# Editing a helical minibinder against a Mucilaginibacter regulator

The surface this binder covers belongs to a helix-turn-helix transcriptional regulator from an unclassified Mucilaginibacter. It takes in aromatic and aliphatic side chains on beta strands, a loop carrying a tyrosine and an aspartate, and stretches near both ends of the chain. Every structure and binding outcome described here was computed, and none was measured.

Target sequence: MIRRLLPAGLLPSDNRIEFFNDPTDQEKSFFITGGIVCRVRQATEDIKQLIRADLAKHPVKAEALVGLGYVADDEQLEKYCSCCFGAYDGQADVVNGRFVHGEYWPCKLRGGICPVEGKLCDALVVNADGAYLTVAEIKVLVLAATGKYNKEIADELDVSDETIKVHLKHIYAKSGTMNKAELVLLALKKNLI

Starting binder, 63 residues: DEEREIMRPLYLAMTKRIAHYEKSGLIEKLKKKEDLTKEDKEYLKVYKSMKESVKELKEELKQ

Predicted starting complex, target first:
Amino acid sequence: MIRRLLPAGLLPSDNRIEFFNDPTDQEKSFFITGGIVCRVRQATEDIKQLIRADLAKHPVKAEALVGLGYVADDEQLEKYCSCCFGAYDGQADVVNGRFVHGEYWPCKLRGGICPVEGKLCDALVVNADGAYLTVAEIKVLVLAATGKYNKEIADELDVSDETIKVHLKHIYAKSGTMNKAELVLLALKKNLI
Amino acid sequence: DEEREIMRPLYLAMTKRIAHYEKSGLIEKLKKKEDLTKEDKEYLKVYKSMKESVKELKEELKQ
């Protein structure tokens, strides 16, 4: 119980797993569990089997990996973790053998560059009904959550104040948040900041 | 040594996450919000614990 308040997997007795990408190379996926950091490609067979079992539940993601040319087992498992669990926030991705999906992280290839965007990685889903934010809405959310006023956001994105107000209205409606303080917390929970 | 270097990606990831919290002014804004959920308060505790962990990792990596 005490260990739920610490970053996941940091203590030797904490068997929760958090995956994260190397900040200098997002194609390198690591994890921490039981006080040990390891690269996904070099994981024990037990951990690789957990990842394989989870990938098997997601045929669209498996197809996307093959479409990118990832067919060797270790390369598939690492790419899967990189795309689906690339953020580090101290929150476990695996608890009691169950993966927690829906993590958004700002991959460098989002915005139409990656041919499997949204198929392998996750869209930013912001409520239980599956509502998701568009790329424009995510940009506005991040700027608002970092303390920018609407006029500053409009200037940075080269759009009108009214466009920003419309985006914020849509973000509030989709996410069920009501003010900027709640947007800050949402952005943290979704690894945007 | 090599074992300590395997910890460097974690150190960098934690440092990046901490910097985003601090650069955003998040801590000041959260201090002003009175209606934090239990989950939100848990995130703040994780942030504080992460700062302590980074200090320890930084010292270990210097050796």

Initially, the binder's first helix lay across target Phe20, Pro23, Phe30, Val37 and Tyr88 and reached Ile193, while its third helix met target Leu5, Pro7 and Asp89. Each design was made from, and compared with, the best so far, called the incumbent.

## V46K

Introduced into this binder, V46K was a predicted improvement for binding. Val46, in the third helix, had only grazed target Asp89 and Gly90, and the lysine just brushed Gln91. Elsewhere, binder Leu10, Met14 and Arg17 gained packing against target Ile32, Leu10 and Tyr88, respectively, so the benefit may have been indirect. This design became the incumbent.

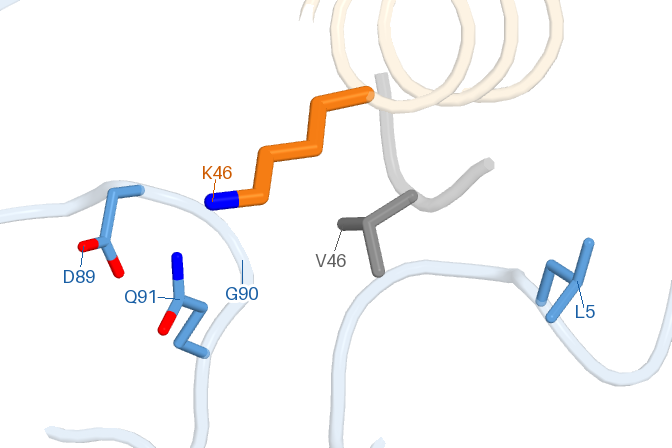
V46K near target Asp89, Gly90 and Gln91, with the old side chain in gray, the new one in orange and target residues in blue. Throughout, dashed lines are the polar contacts of just the one model drawn; the description keeps to bonds found in a majority of the models.

## I6D/H20Y/S24Q

For the I6D/H20Y/S24Q variant, modelled binding deteriorated. Binder Ile6 had rested on target Phe30 and Val37, whereas aspartate, a poor match for nonpolar neighbors, hardly reached Val37. Further along the first helix, Tyr20 and Gln24 hydrogen-bonded to the backbone of target Lys189 and Leu188, replacing contacts with Leu192, Ile193 and Thr146. The binder shifted, and no single edit could be blamed.

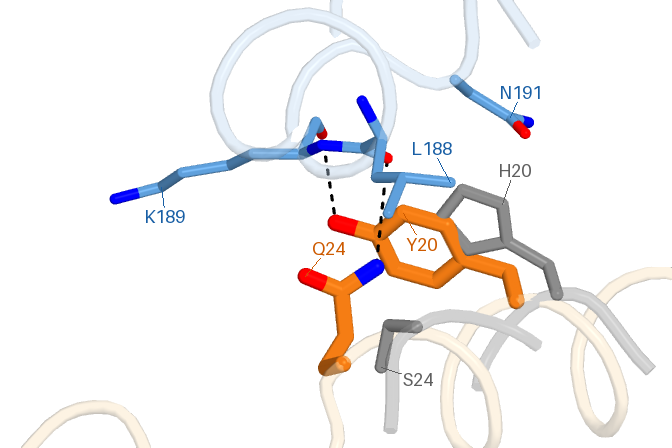
H20Y and S24Q near target Leu188, Lys189 and Asn191, with the old binder laid onto the new pose.

## P9M/K16R/K45R

Following P9M/K16R/K45R, predicted binding was sharply reduced. In the incumbent, Pro9 had packed against target Phe30, Lys16 had skimmed Pro23, and Lys45 had leaned on Leu5. Although both positive charges were preserved, the variant could not be placed reliably, leaving the cause unresolved.

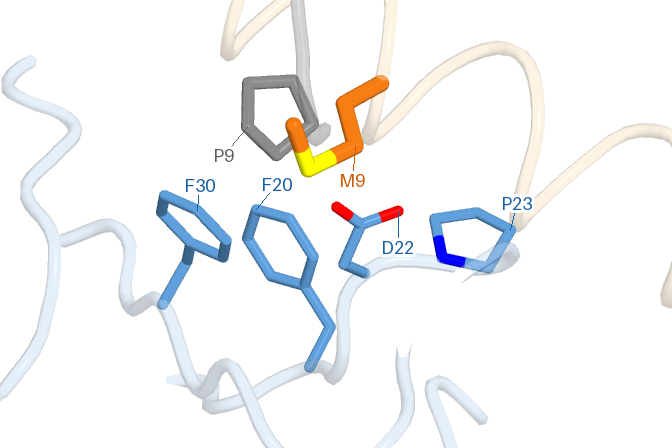
P9M beside target Phe20, Asp22, Pro23 and Phe30.

## L12E

It would seem that L12E left computed affinity much lower. Like the leucine it replaced, this first-helix glutamate packed on target Pro23, but it also brought a negative charge close to Asp22. Repulsion is a plausible contributor, as is the loss of a nonpolar side chain. Binder Arg8 gained a salt bridge to Asp22, while Ile6 lost target Phe30 and Met14 lost target Leu10.

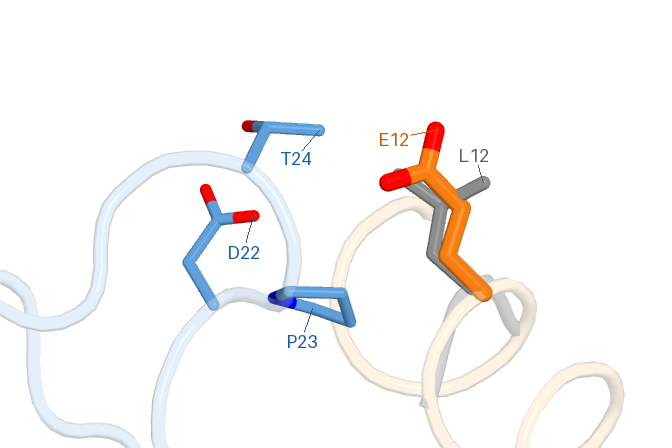
L12E beside target Asp22, Pro23 and Thr24.

## R17M/S24Q/S49Y

Introduced together, R17M/S24Q/S49Y were a major setback for predicted binding. Binder Arg17 had lain against target Tyr88 and Asp89, Ser24 against Thr146, and Ser49 had hydrogen-bonded to the Leu5 backbone. No dependable pose emerged. Removing a positive charge beside an aspartate could have hurt, as could crowding the small serine sites.

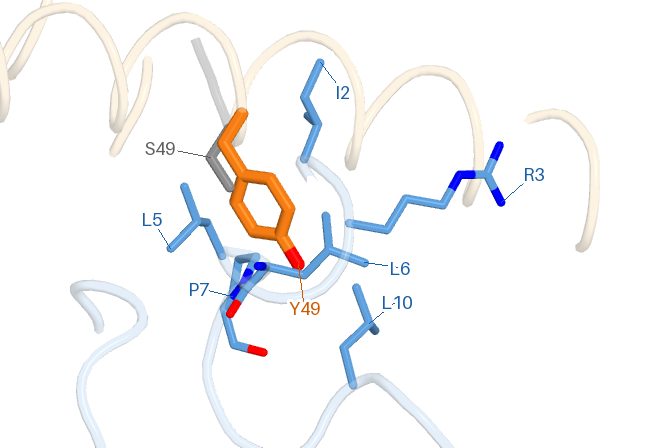
S49Y near target Leu5, Leu6 and Pro7, with the variant laid onto the earlier design's pose.

## P9A/L12K/R17Y

For the P9A/L12K/R17Y variant, binding probably deteriorated severely, according to the prediction. The edits replaced three first-helix contacts at once: Pro9 with target Phe30, Leu12 with Pro23, and Arg17 with Tyr88 and Asp89. Lysine might have been expected to suit nearby target Asp22, but without a trustworthy pose its effect could not be judged.

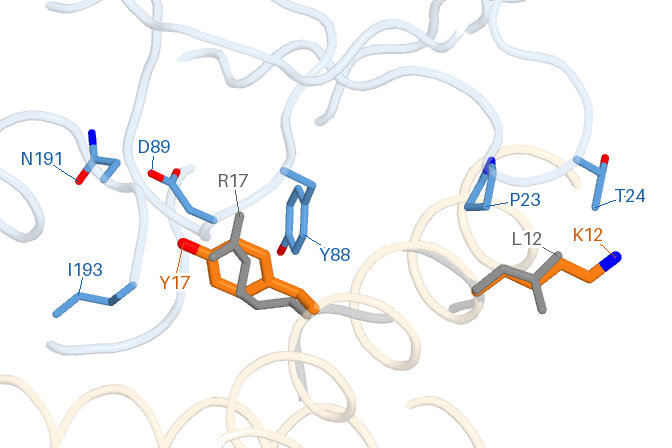
R17Y and L12K near target Pro23, Tyr88 and Asp89, with the variant laid onto the earlier design's pose.

## A13H/H20F/S24E

Following A13H/H20F/S24E, modelled binding fell steeply, and the binder's position became uncertain. Ala13 had nestled against target Phe20 and Tyr88, where a histidine ring may not fit. Phenylalanine also lacks the side-chain nitrogens with which His20 could bond to the target's Leu192 backbone, and glutamate added charge where Ser24 had met Thr146. Any of these could have contributed.

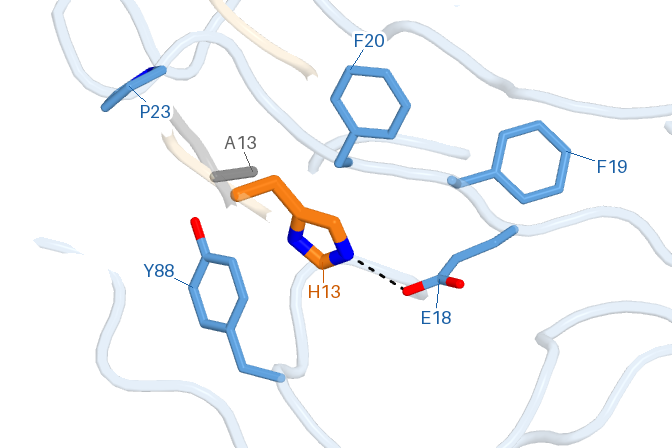
A13H beside target Phe20, Pro23 and Tyr88.

## E39L

E39L appeared to leave predicted affinity lower. Glu39, in the third helix, had packed on target Leu185, and the leucine settled against Val184 instead. Binder His20 meanwhile lost its hydrogen bond to the target's Leu192 backbone. The more hydrophobic pairing apparently did not make up for that disturbance.

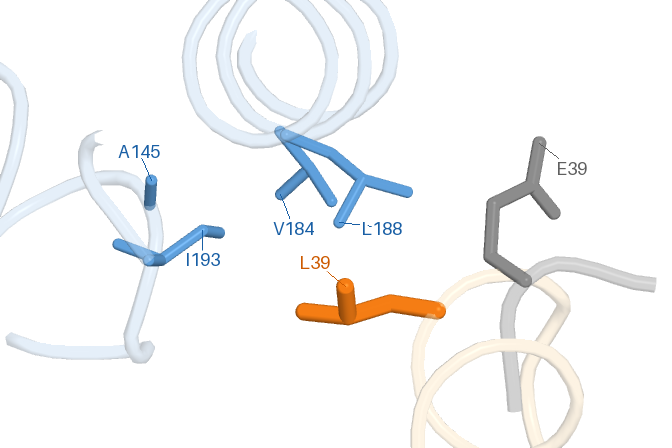
E39L near target Val184, Leu188 and Ile193, with the old binder laid onto the new pose.

## L12K/S49N/S53G

In this binder, L12K/S49N/S53G amounted to a large predicted setback, with no credible placement on the target. Leu12 had covered target Pro23, Ser49 had bonded to the Leu5 backbone, and Ser53 had lightly touched Leu6, Pro7 and Leu10. Glycine tends to weaken helices, and position 12 may prefer nonpolar character to either charge, but these effects were not separated.

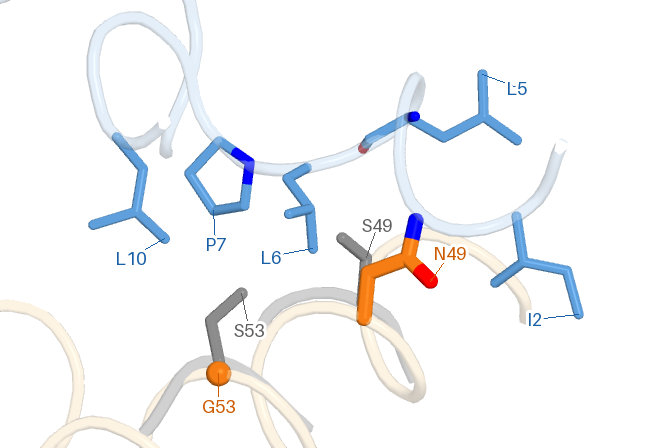
S49N and S53G near target Leu5, Leu6, Pro7 and Leu10, with the variant laid onto the earlier design's pose.

## R17E

For the R17E variant, computed binding deteriorated greatly. Arginine had packed along target Tyr88 and Asp89, but glutamate scarcely reached Tyr88. The binder moved, losing its contacts from Ile6 to target Phe30, Met14 to Leu10 and His20 to Leu192. New ones, including a salt bridge from binder Asp40 to target Lys189, did not compensate. This single edit suggested that the site favors arginine's reach and positive charge.

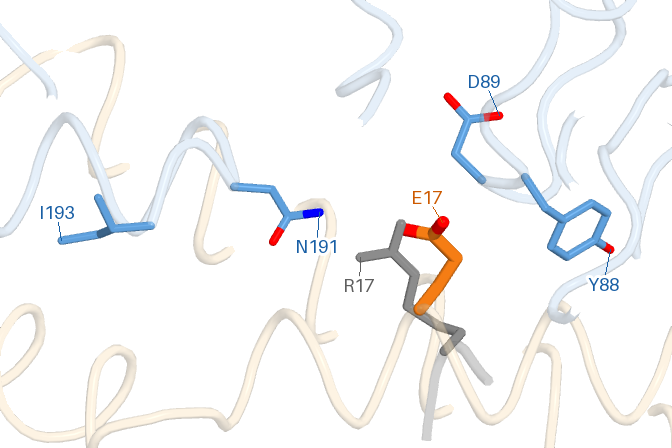
R17E beside target Tyr88, Asp89, Asn191 and Ile193.

## M14E

Following M14E, predicted binding was drastically reduced, and no convincing complex formed. Met14, in the first helix, had packed against target Leu10 and Tyr88. A carboxylate there would probably have to shed water without finding a charged partner.

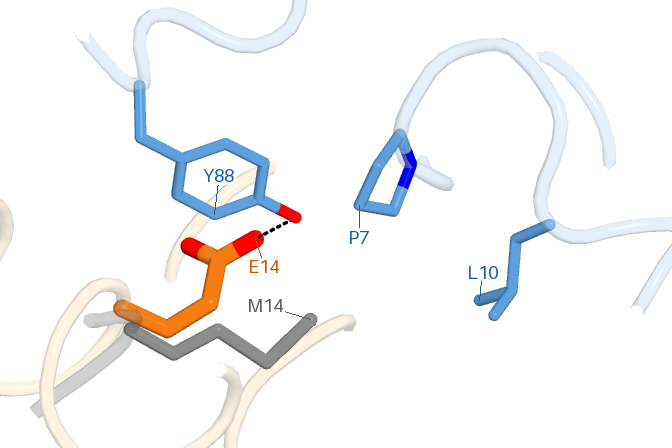
M14E beside target Pro7, Leu10 and Tyr88.

## R17Y/H20L/K45R

It would seem that R17Y/H20L/K45R left modelled affinity far lower. Tyr17 gave up arginine's contact with target Asp89, packing on Ala87, Tyr88 and Trp105 and bonding to the Gly86 backbone. Leu20 met Asn191 in place of Leu192 and Ile193, and Arg45 let go of Leu5. The binder shifted and gained other contacts, but its Ile6 and Leu10 lost packing on target Phe30, Ile32 and Val37, possibly a costly trade.

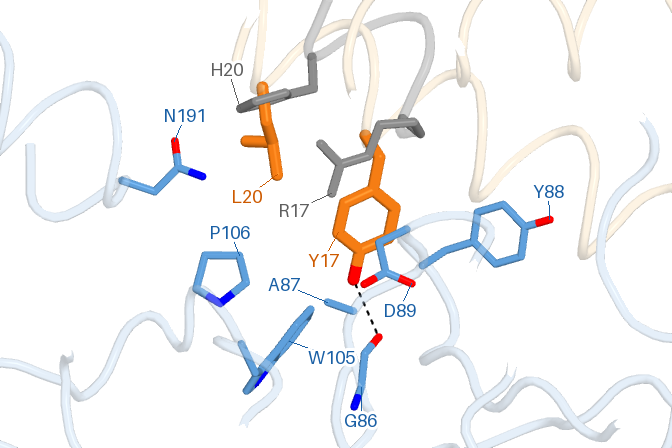
R17Y and H20L near target Gly86, Tyr88, Asp89, Trp105 and Asn191.

## M7K/P9V/K45E

Introduced as a set, M7K/P9V/K45E were a predicted improvement for binding. Where Pro9 had touched only target Phe30, valine also reached Phe20 and Asp22. Lys7 and Glu45 kept their predecessors' contacts with target Val37 and Leu5. Binder Lys16 gained packing on Pro23, although Leu10 lost target Ile32 and Val37, and Ala13 lost Phe20. Valine's broader contact may have helped, but it was not tested alone. This design became the incumbent.

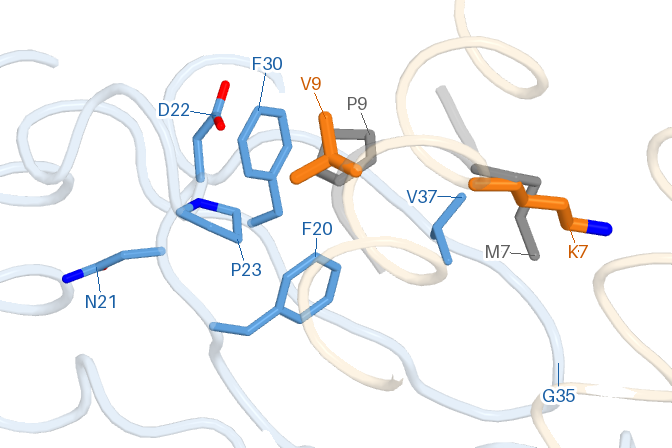
P9V and M7K near target Phe20, Asp22, Phe30 and Val37.

## R17P

For the R17P variant, predicted binding deteriorated badly, leaving no reliable pose. Arg17 had been packing on target Tyr88 and Asp89 and hydrogen-bonding to Asn191. Proline, like the other substitutes tried here, removed the long cationic side chain, and it probably distorted the first helix too.

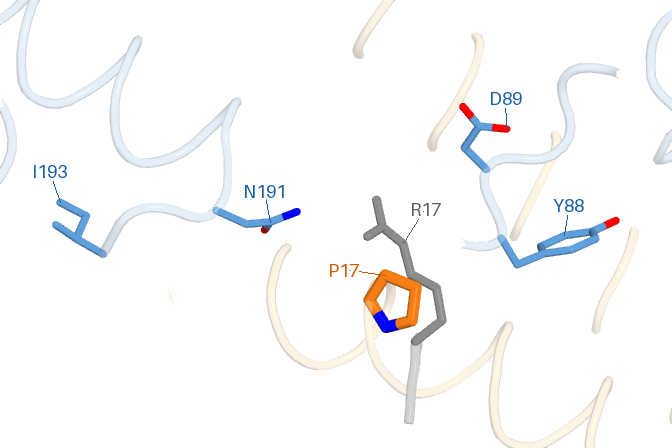
R17P beside target Tyr88, Asp89, Asn191 and Ile193.

## I6A/E42D/M50I

Following I6A/E42D/M50I, computed binding was enhanced. Ala6 kept isoleucine's contacts with target Phe30 and Val37 but not Cys38. Asp42 made no lasting contact where glutamate had brushed Leu5, and Ile50 met Tyr88 and Asp89 where methionine had met Pro7 and Tyr88. Binder Glu45 lost target Leu5, while Leu10 regained Val37 and Ala13 packed on Phe20 and Pro23. The smaller alanine may have let the first helix seat better, though the credit belongs to the set, which was carried forward.

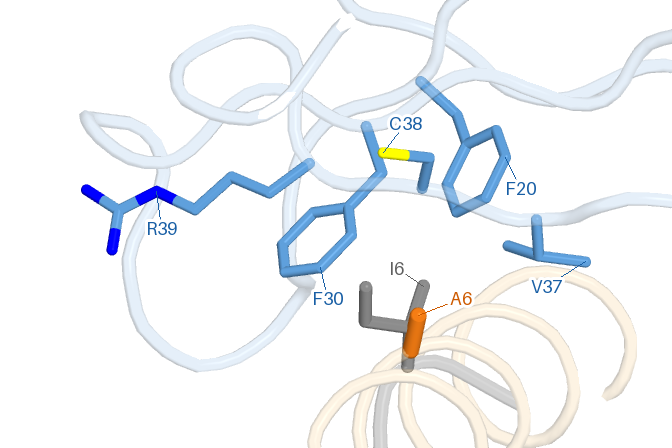
I6A beside target Phe30, Val37 and Cys38.

## The resulting binder

The best design overall combined V46K, M7K/P9V/K45E and I6A/E42D/M50I. It had a confidently modelled interface and was predicted to bind far better than the starting binder.

Final sequence: DEEREAKRVLYLAMTKRIAHYEKSGLIEKLKKKEDLTKEDKDYLEKYKSIKESVKELKEELKQ

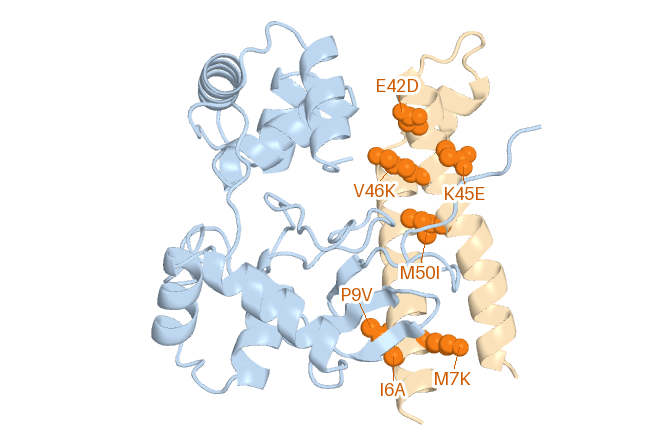
The final complex, with the target in pale blue, the binder in pale orange and side chains that differ from the start as orange spheres.

## What this target wants

The predictions favor a first helix with compact nonpolar side chains at binder positions 6, 9 and 13, together with Leu10, covering target Phe20, Phe30, Val37 and Tyr88. They also favor hydrophobic Leu12 on target Pro23, Met14 on Tyr88, and Arg17 along Tyr88 and Asp89. Binder His20 supplied hydrogen bonds to the target's C-terminal backbone, though it was only ever replaced alongside other edits.

In the third helix, the favored model kept Lys46, placed Tyr43 on target Leu188 and Ile193, and set Ile50 on Tyr88. Small polar Ser49 bonded to the target's Leu5 backbone, and acidic Glu45 and Glu52 formed salt bridges with target Arg4.

The clearest predicted liabilities were glutamate at binder positions 12, 14 or 17, proline at 17 and, less severely, leucine at 39. Every design lacking Arg17 fared far worse, even when it made new contacts elsewhere.